Mutations in an antibody Fv designed against a bacterial YdhG-like protein

The target is a bacterial YdhG-like domain-containing protein.

Target sequence: MSQPINTVEEYMAQLPGDRKEDLARLRELIHQVAPNAKEIIKYKMPYYEQNGPLCAFASQKNYISLYILNTPVLQKNADLLGKLNIGKGCIRFKSIDRLPLDAIKKILKESVDANLAHYNDHC

Starting Fv (residues are numbered sequentially along each chain, with H: marking heavy, L: light, and no prefix the target): VH: QVQLLQGGAGLLKPSETLSLTCAVYGGSVSDHPWSWIRQPPGKGLEWIGEIILPPLLNYNPSLESRISISVDTSKNQVFLRVRFVTAADTAVYFCSGKWEDPFTGEIIEIWGQGTMVTVSS VL: DIVMTQSPLSLPVTPGEPASISCRSSQSLLDDFDDYYFVWYLQKPGQAPHLLIYLLSDRASGVPGRFSGSGSGTDFTLKISRVEVEDVGVYYCMQTLQIPPTFGQGTKLEIK

A model of the two together, with the target as the first chain:
Amino acid sequence: MSQPINTVEEYMAQLPGDRKEDLARLRELIHQVAPNAKEIIKYKMPYYEQNGPLCAFASQKNYISLYILNTPVLQKNADLLGKLNIGKGCIRFKSIDRLPLDAIKKILKESVDANLAHYNDHC
Amino acid sequence: QVQLLQGGAGLLKPSETLSLTCAVYGGSVSDHPWSWIRQPPGKGLEWIGEIILPPLLNYNPSLESRISISVDTSKNQVFLRVRFVTAADTAVYFCSGKWEDPFTGEIIEIWGQGTMVTVSS
Amino acid sequence: DIVMTQSPLSLPVTPGEPASISCRSSQSLLDDFDDYYFVWYLQKPGQAPHLLIYLLSDRASGVPGRFSGSGSGTDFTLKISRVEVEDVGVYYCMQTLQIPPTFGQGTKLEIK
């Protein structure tokens, strides 16, 4: 039975070494693109929001899952991901070296902008 | 230990809305992806859809226009709605959840007991 | 949709003997990372399905070692090395590579 995890730091501390390094790089990429995003544990994983849901990631047995929570932005840019987009909003990969990082940055930046535009329309 | 207890209406008339519940015990509805699967009498299984984490949903394209899957965290329940039912929607409906421990790799998959739904002709 | 085709559809066996169930997919289930997104379920009479094998060959927790999964490309096999009376039920293969996930028709294993 694993111990309760309440912070992203606690989540990261329990990962195996190679997975920990890959996810630390992903975490830094998210912070770089969305420095004002709230970073929390939600749904038992690192979860990010800024004016609405942004992204989340999870370590799985055989891969890492990256969830893009603004699905219209993901679908608009799906061709930039090639075969990595496995269903609506879920990107699976074994190593961060296999991610098209420029495409991921673009998608996250557009998600930040789209979340803000939606928020302002309702205010 | 997670357990799933299903509820909802079992007999419907054509064009009505099917509403099913799946109550989660021993865990939180926020902890896992949740799926709905159905099985027509004497036939095989058909995947209906899943909720991964809000707002991420996947629906079977053949049913997408008529279905919705949602969670209610205050009641700790997963829901399925199917609009405009016909006799073709007669089936046993199952809810299911998966638990994958990211640190040990253990996978546990739990299914509800099933709810028989009959749509009159 | 990926079509999954099982054979045989009915499999009478004598306890203690081996059994083999085949499943064929309409396209390769191999992803870009050399993993097969392929699952076996058993549905015992009057019960919901339960997971036997995932990712082609990994046994789920509590599944006896007499069950094994194998295959490649589009051809997959579930083997039971020595059938026991509690193994009766309907076996389903399922692909989880693409949405919608799709099931085979089922193979009913029954004691002869």
């Amino acid at each position: 039975m694993s111990q309760p995890i309440n912070t992203v730091e606690e989540y990261m501390a329990q990962l195996p070494g190679d997975r920990k390094e890959d996810l630390a790089r992903l975490r830094e990429l998210i912070h770089q693109v969305a420095p004002n995003a709230k970073e929390i544990i939600k749904y038992k994983m690192p979860y990010y929001e800024q004016n609405g849901p942004l992204c989340a990631f999870a370590s799985q047995k055989n891969y890492i899952s990256l969830y893009i929570l603004n699905t219209p932005v993901l679908q608009k840019n799906a061709d930039l991901l090639g075969k990595l987009n496995i269903g609506k909003g879920c990107i699976r990969f074994k190593s961060i070296d296999r991610l098209p990082l420029d495409a991921i940055k673009k998608i996250l930046k557009e998600s930040v902008d789209a979340n803000l535009a939606h928020y302002n329309d309702h205010c | 230990q997670v357990q799933l207890l299903q509820g909802g209406a079992g007999l419907l008339k054509p064009s009505e809305t099917l509403s099913l519940t799946c109550a989660v015990y021993g865990g939180s509805v926020s902890d896992h992806p949740w799926s709905w699967i159905r099985q027509p009498p004497g036939k095989g299984l058909e995947w209906i859809g899943e909720i991964i984490l809000p707002p991420l949903l996947n629906y079977n394209p053949s049913l997408e226009s008529r279905i919705s899957i949602s969670v209610d965290t205050s009641k700790n329940q997963v829901f399925l709605r199917v609009r405009f039912v016909t006799a073709a929607d007669t089936a046993v409906y199952f809810c299911s959840g998966k638990w994958e421990d990211p640190f040990t790799g253990e996978i546990i998959e739990i299914w509800g007991q099933g709810t028989m739904v009959t749509v009159s002709s | 949709d990926i079509v999954m085709t099982q054979s045989p559809l009915s499999l009478p066996v004598t306890p203690g003997e081996p059994a083999s169930i085949s499943c064929r997919s309409s396209q390769s289930l191999l992803d870009d990372f050399d993993d097969y997104y392929f699952v076996w379920y058993l549905q015992k009479p009057g019960q919901a399905p339960h997971l036997l094998i995932y990712l082609l060959s990994d046994r789920a927790s509590g599944v006896p070692g007499r069950f094994s999964g194998s295959g490649s490309g589009t051809d997959f096999t579930l083997k039971i090395s020595r059938v026991e009376v509690e193994d009766v039920g309907v076996y389903y293969c399922m692909q989880t590579l693409q949405i919608p996930p799709t099931f085979g028709q089922g193979t009913k294993l029954e004691i002869k």

All structures and outcomes here are computed rather than measured, so real binding may differ.

The first round tests L:Y54G, which leaves the ranking about where it was. This framework tyrosine only grazes K61, and glycine has no lasting contact with the target. The ring appears to contribute little, and the starting design remains the template.

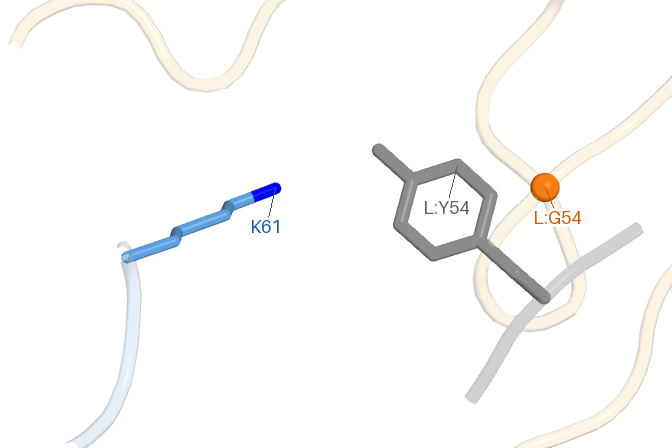
L:Y54G beside K61, with the old side chain in gray, the new one in orange and target residues in blue. Each close-up shows one of several predicted models, with close polar atoms joined by dashes; some don't hold up in repeat predictions, and the text doesn't count them.

H:L57Q, in CDR-H2, also ranks level with the template. Leucine brushes K88, while the more polar glutamine finds no regular partner. The mutation is not kept.

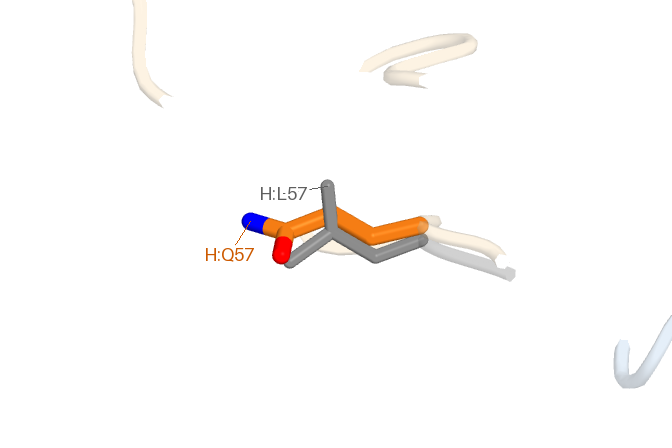
H:L57Q, with no target residue near enough to be shown.

With L:L97F in CDR-L3, the modelled interaction is essentially unchanged. Leucine makes only a glancing contact with I86, and the larger phenylalanine settles against no part of the target. Leucine stays.

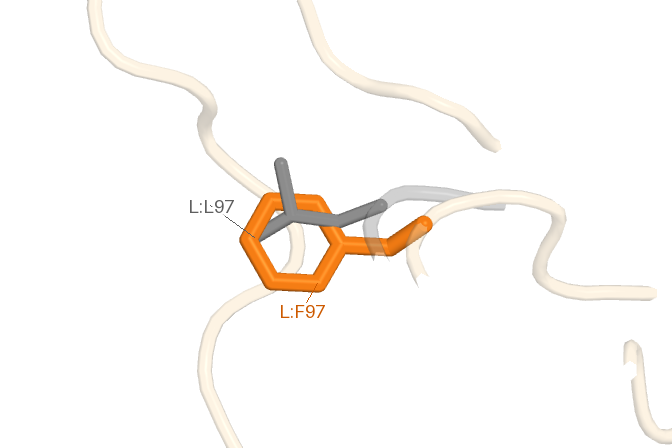
L:L97F, drawn without target residues because none lies close by.

The next round makes H:S30D in CDR-H1, and the design ranks higher. Serine hardly reaches Y43, in a target loop, whereas aspartate packs against it. This fuller contact may account for the gain, even though H:L53 loses its contact with Y47. A negative charge could also suit the neighborhood of K44, which already pairs with H:D31, but the aspartate forms no salt bridge of its own. The mutant becomes the template.

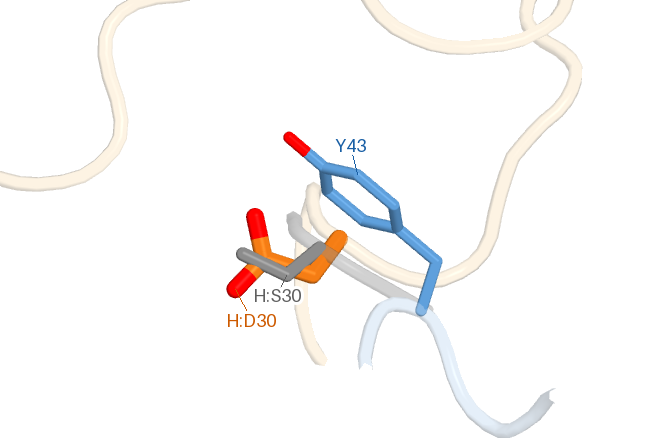
H:S30D next to the target's Y43.

For L:F33W in CDR-L1, the calculation shows no clear preference. Phenylalanine rests on F93 and K94, and tryptophan keeps both while extending to L84 and R98. Touching more of the target does not in itself make a better design, and the template stands.

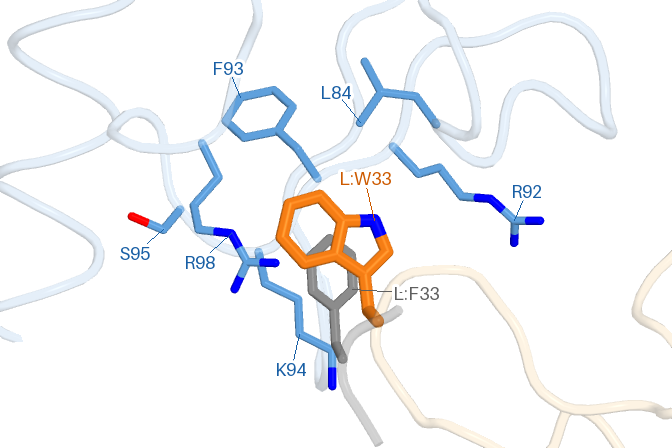
L:F33W with L84, R92, F93, K94, S95 and R98.

H:L56H, in CDR-H2, is predicted to bind worse. Leucine lies against Y67, L69 and G89, a largely nonpolar surface where a strand runs into a loop. Histidine keeps G89 and forms a hydrogen bond to the backbone of I68, but gives up Y67 and L69. A hydrogen bond that L:Y54 makes to K61 in the current template also disappears. The new polar contact probably cannot repay the lost hydrophobic packing, and leucine is retained.

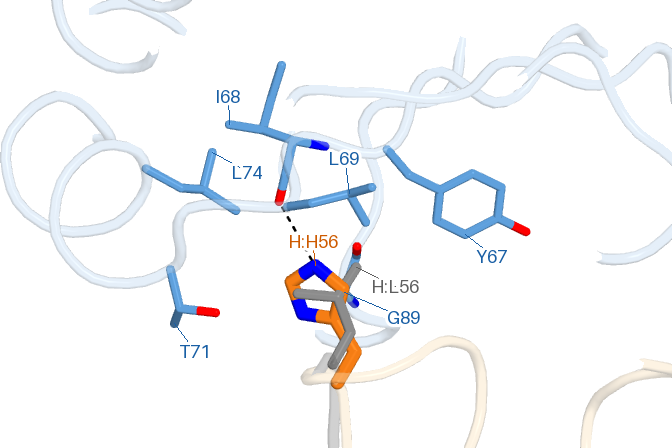
H:L56H among Y67, I68, L69, T71, L74 and G89.

When H:E100I is introduced in CDR-H3, the modelled interface deteriorates. Glutamate packs against Q60 and K61 and hydrogen bonds to the K61 backbone. Isoleucine has no polar side-chain group to make that bond and keeps only a faint touch on Q60. The bond from L:Y54 to K61 goes too. H:L53 regains Y47, and H:P102 gains packing on Y11 and a backbone hydrogen bond to S59, but these apparently do not compensate. The template keeps its glutamate.

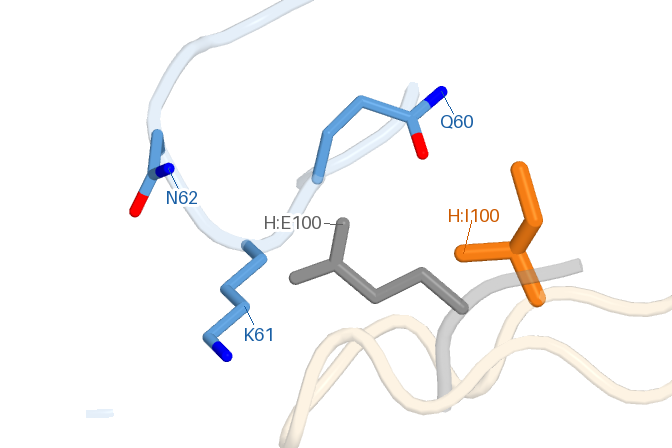
H:E100I facing Q60, K61 and N62.

H:L53F, in CDR-H2, is disfavored by the calculation. Both side chains contact Y43, M45, Y67 and L69, so the ring gains no new partner, while nearby H:L56 loses G89. One plausible reading is that leucine already fills this hydrophobic patch and a bulkier, stiffer group displaces the loop. The mutation is dropped.

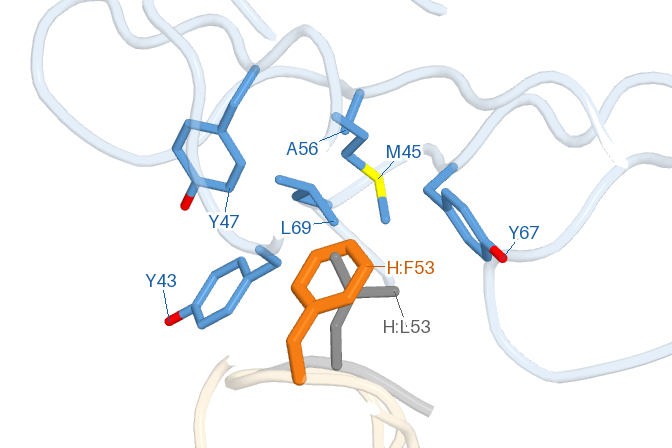
H:L53F amid Y43, M45, Y47, A56, Y67 and L69.

The following round tries H:G105Y in CDR-H3, and the modelled interaction gets stronger. Glycine, having no side chain, scarcely meets K61. Tyrosine packs against both Q60 and K61, whose long side chains offer methylene groups on which a ring can lie. H:P102 also picks up Y11, although the bond from L:Y54 to K61 is lost. The gain likely comes from covering surface that glycine leaves open, and the tyrosine joins H:D30 in the template.

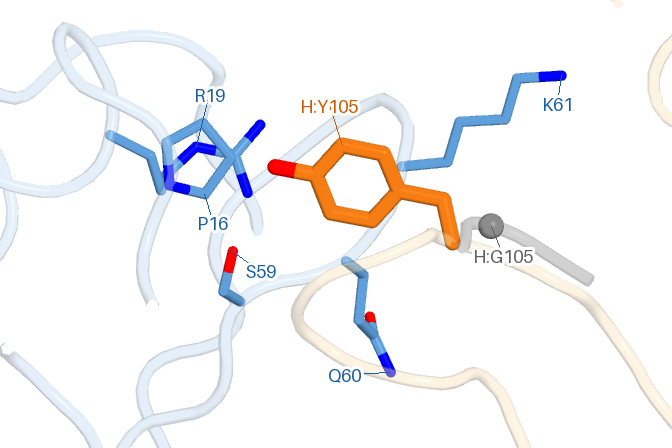
H:G105Y with P16, R19, S59, Q60 and K61.

H:P55I, in CDR-H2, ranks lower. Proline sits against L69, and isoleucine keeps that contact while adding the target's P53. Elsewhere, however, H:H32 comes away from Y43. Proline restricts the backbone, so its role in shaping the loop may be worth more than the extra packing. It remains in place.

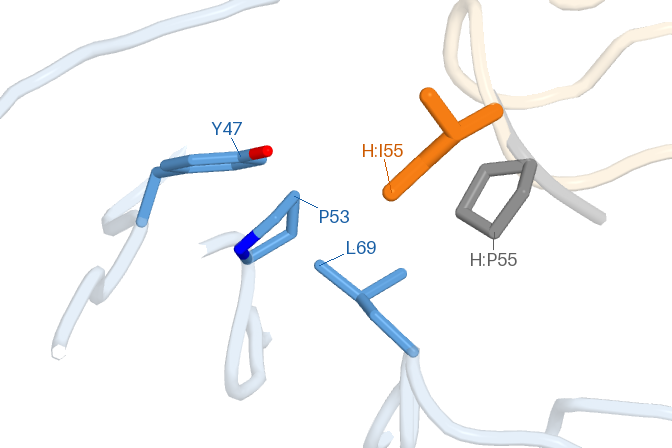
H:P55I near the target's Y47, P53 and L69.

H:I52L, in the same loop, makes no appreciable difference to the ranking. Either isomer packs against Y67, which suggests that this contact tolerates a shift in side-chain branching. Isoleucine is kept.

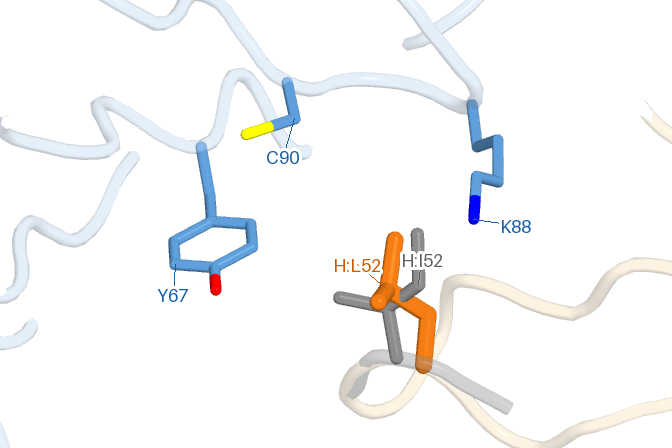
H:I52L alongside Y67, K88 and C90.

With H:P54I, also in CDR-H2, the design is predicted to bind worse. Proline packs against Y43, and with isoleucine this gives way to a hydrogen bond from the binder's backbone. The light chain shifts as well: L:F33 gains Y63, L:D35 packs and hydrogen bonds with N62, and L:D32 leaves K83. The loss of proline's rigidity and of its fit against the tyrosine may outweigh these additions. The template is unchanged.

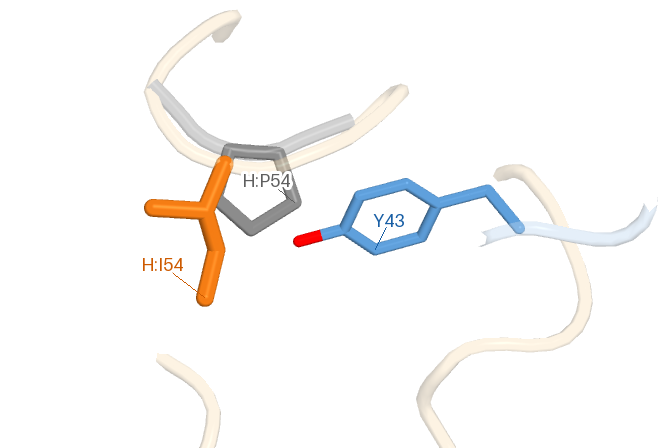
H:P54I beside the target's Y43.

The round testing H:F103L in CDR-H3 gives a weaker modelled interaction. Phenylalanine nestles among S2, I5, Y11, Q14 and L15, around a helix near the target's N terminus, and leucine reaches only Q14. H:I52 also loses Y67, and H:E100 no longer packs on Q60 and K61, while the light chain gains contacts with N62 and Y63. The broad ring seems to anchor the loop in a way the smaller side chain cannot, and it is retained.

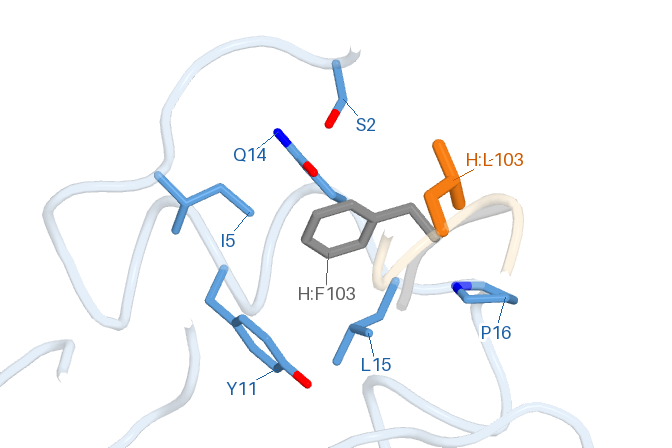
H:F103L with S2, I5, Y11, Q14, L15 and P16.

H:L57T, in CDR-H2, is favored by the calculation. In this template leucine has no persistent target contact, threonine merely skims K88, and L:D32 loses K83, so the contacts do not explain the gain. Polarity alone is an unlikely reason, since glutamine made no difference in an earlier template. The short, branched threonine might suit the local backbone. It is carried forward.

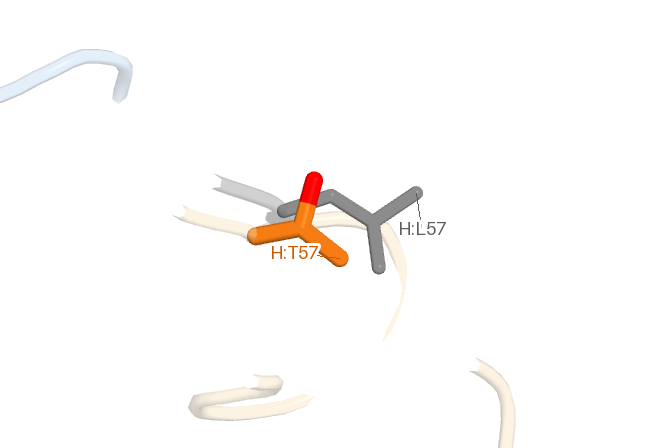
H:L57T, with no target residue close enough to appear.

At the same position, H:T57P makes the modelled interface deteriorate. The slight contact with K88 persists, but the neighbors rearrange: H:I52 loses Y67, and H:L53 loses Y47 and Y67. New contacts from H:P54 to L69, H:P55 to Y43 and H:D101 to the S2 backbone evidently fall short. Proline here probably bends the loop away from its preferred seating, and threonine stays.

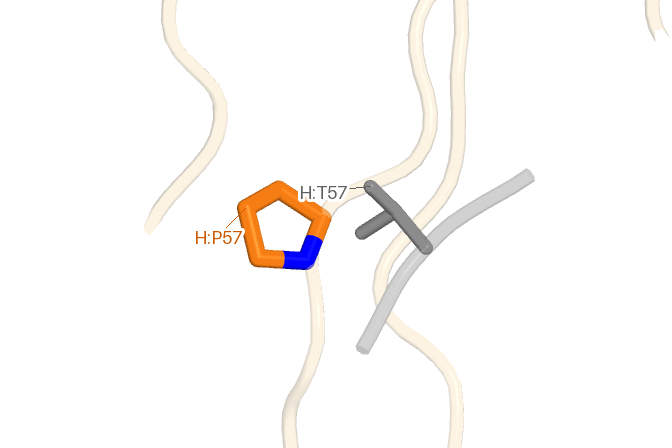
H:T57P, shown without target residues as none is nearby.

L:D58E, in CDR-L2, ranks about the same as the template. Aspartate forms a salt bridge with K61, while the longer glutamate only just touches it. That ion pair seems to count for little, perhaps because it is exposed to water, and the mutation is not adopted.

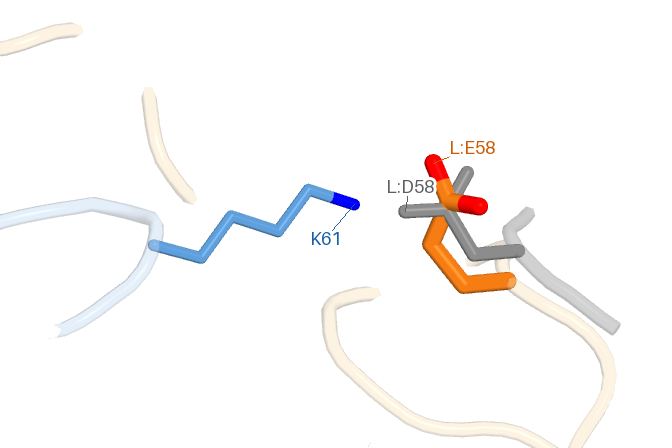
L:D58E next to the target's K61.

The best design therefore carries H:S30D, H:G105Y and H:L57T. It ranks far higher than the start, although its predicted interface is only moderately confident.

Final Fv: VH: QVQLLQGGAGLLKPSETLSLTCAVYGGSVDDHPWSWIRQPPGKGLEWIGEIILPPLTNYNPSLESRISISVDTSKNQVFLRVRFVTAADTAVYFCSGKWEDPFTYEIIEIWGQGTMVTVSS VL: DIVMTQSPLSLPVTPGEPASISCRSSQSLLDDFDDYYFVWYLQKPGQAPHLLIYLLSDRASGVPGRFSGSGSGTDFTLKISRVEVEDVGVYYCMQTLQIPPTFGQGTKLEIK

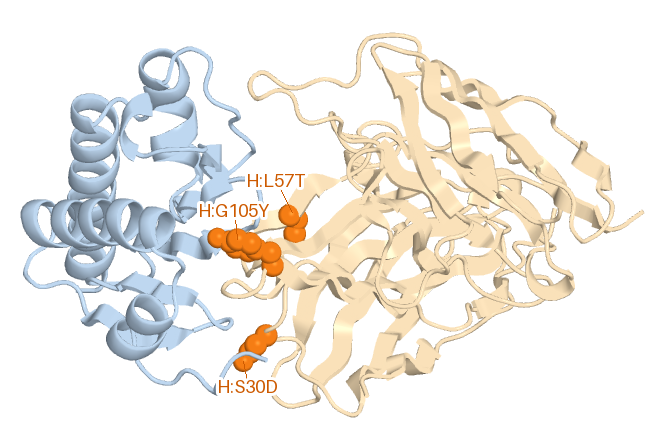
The whole final complex, with the target in pale blue, the binder in pale orange and the side chains that differ from the start as orange spheres.

Against this target, the predictions favor an interface carried mainly by the heavy chain. The surface formed by Y43, M45, Y47, Y67 and L69 suits aliphatic side chains from CDR-H2: leucine at H:53 and H:56, isoleucine or leucine at H:52, and prolines at H:54 and H:55, followed by threonine at H:57. Beside it, aspartate is preferred to serine at H:30, against Y43, and H:D31 pairs with K44. In CDR-H3, the calculation favors phenylalanine at H:103 for the site around I5, Y11 and L15, glutamate at H:100 to bond with the K61 backbone, and tyrosine at H:105 to cover Q60 and K61.

The predictions argue against extra bulk at H:53, a polar ring at H:56, isoleucine in place of H:E100 or either CDR-H2 proline, a smaller side chain at H:103, and proline at H:57. The light-chain positions tested make little difference, and new contacts seem of little use when they come at the expense of the heavy chain's existing fit.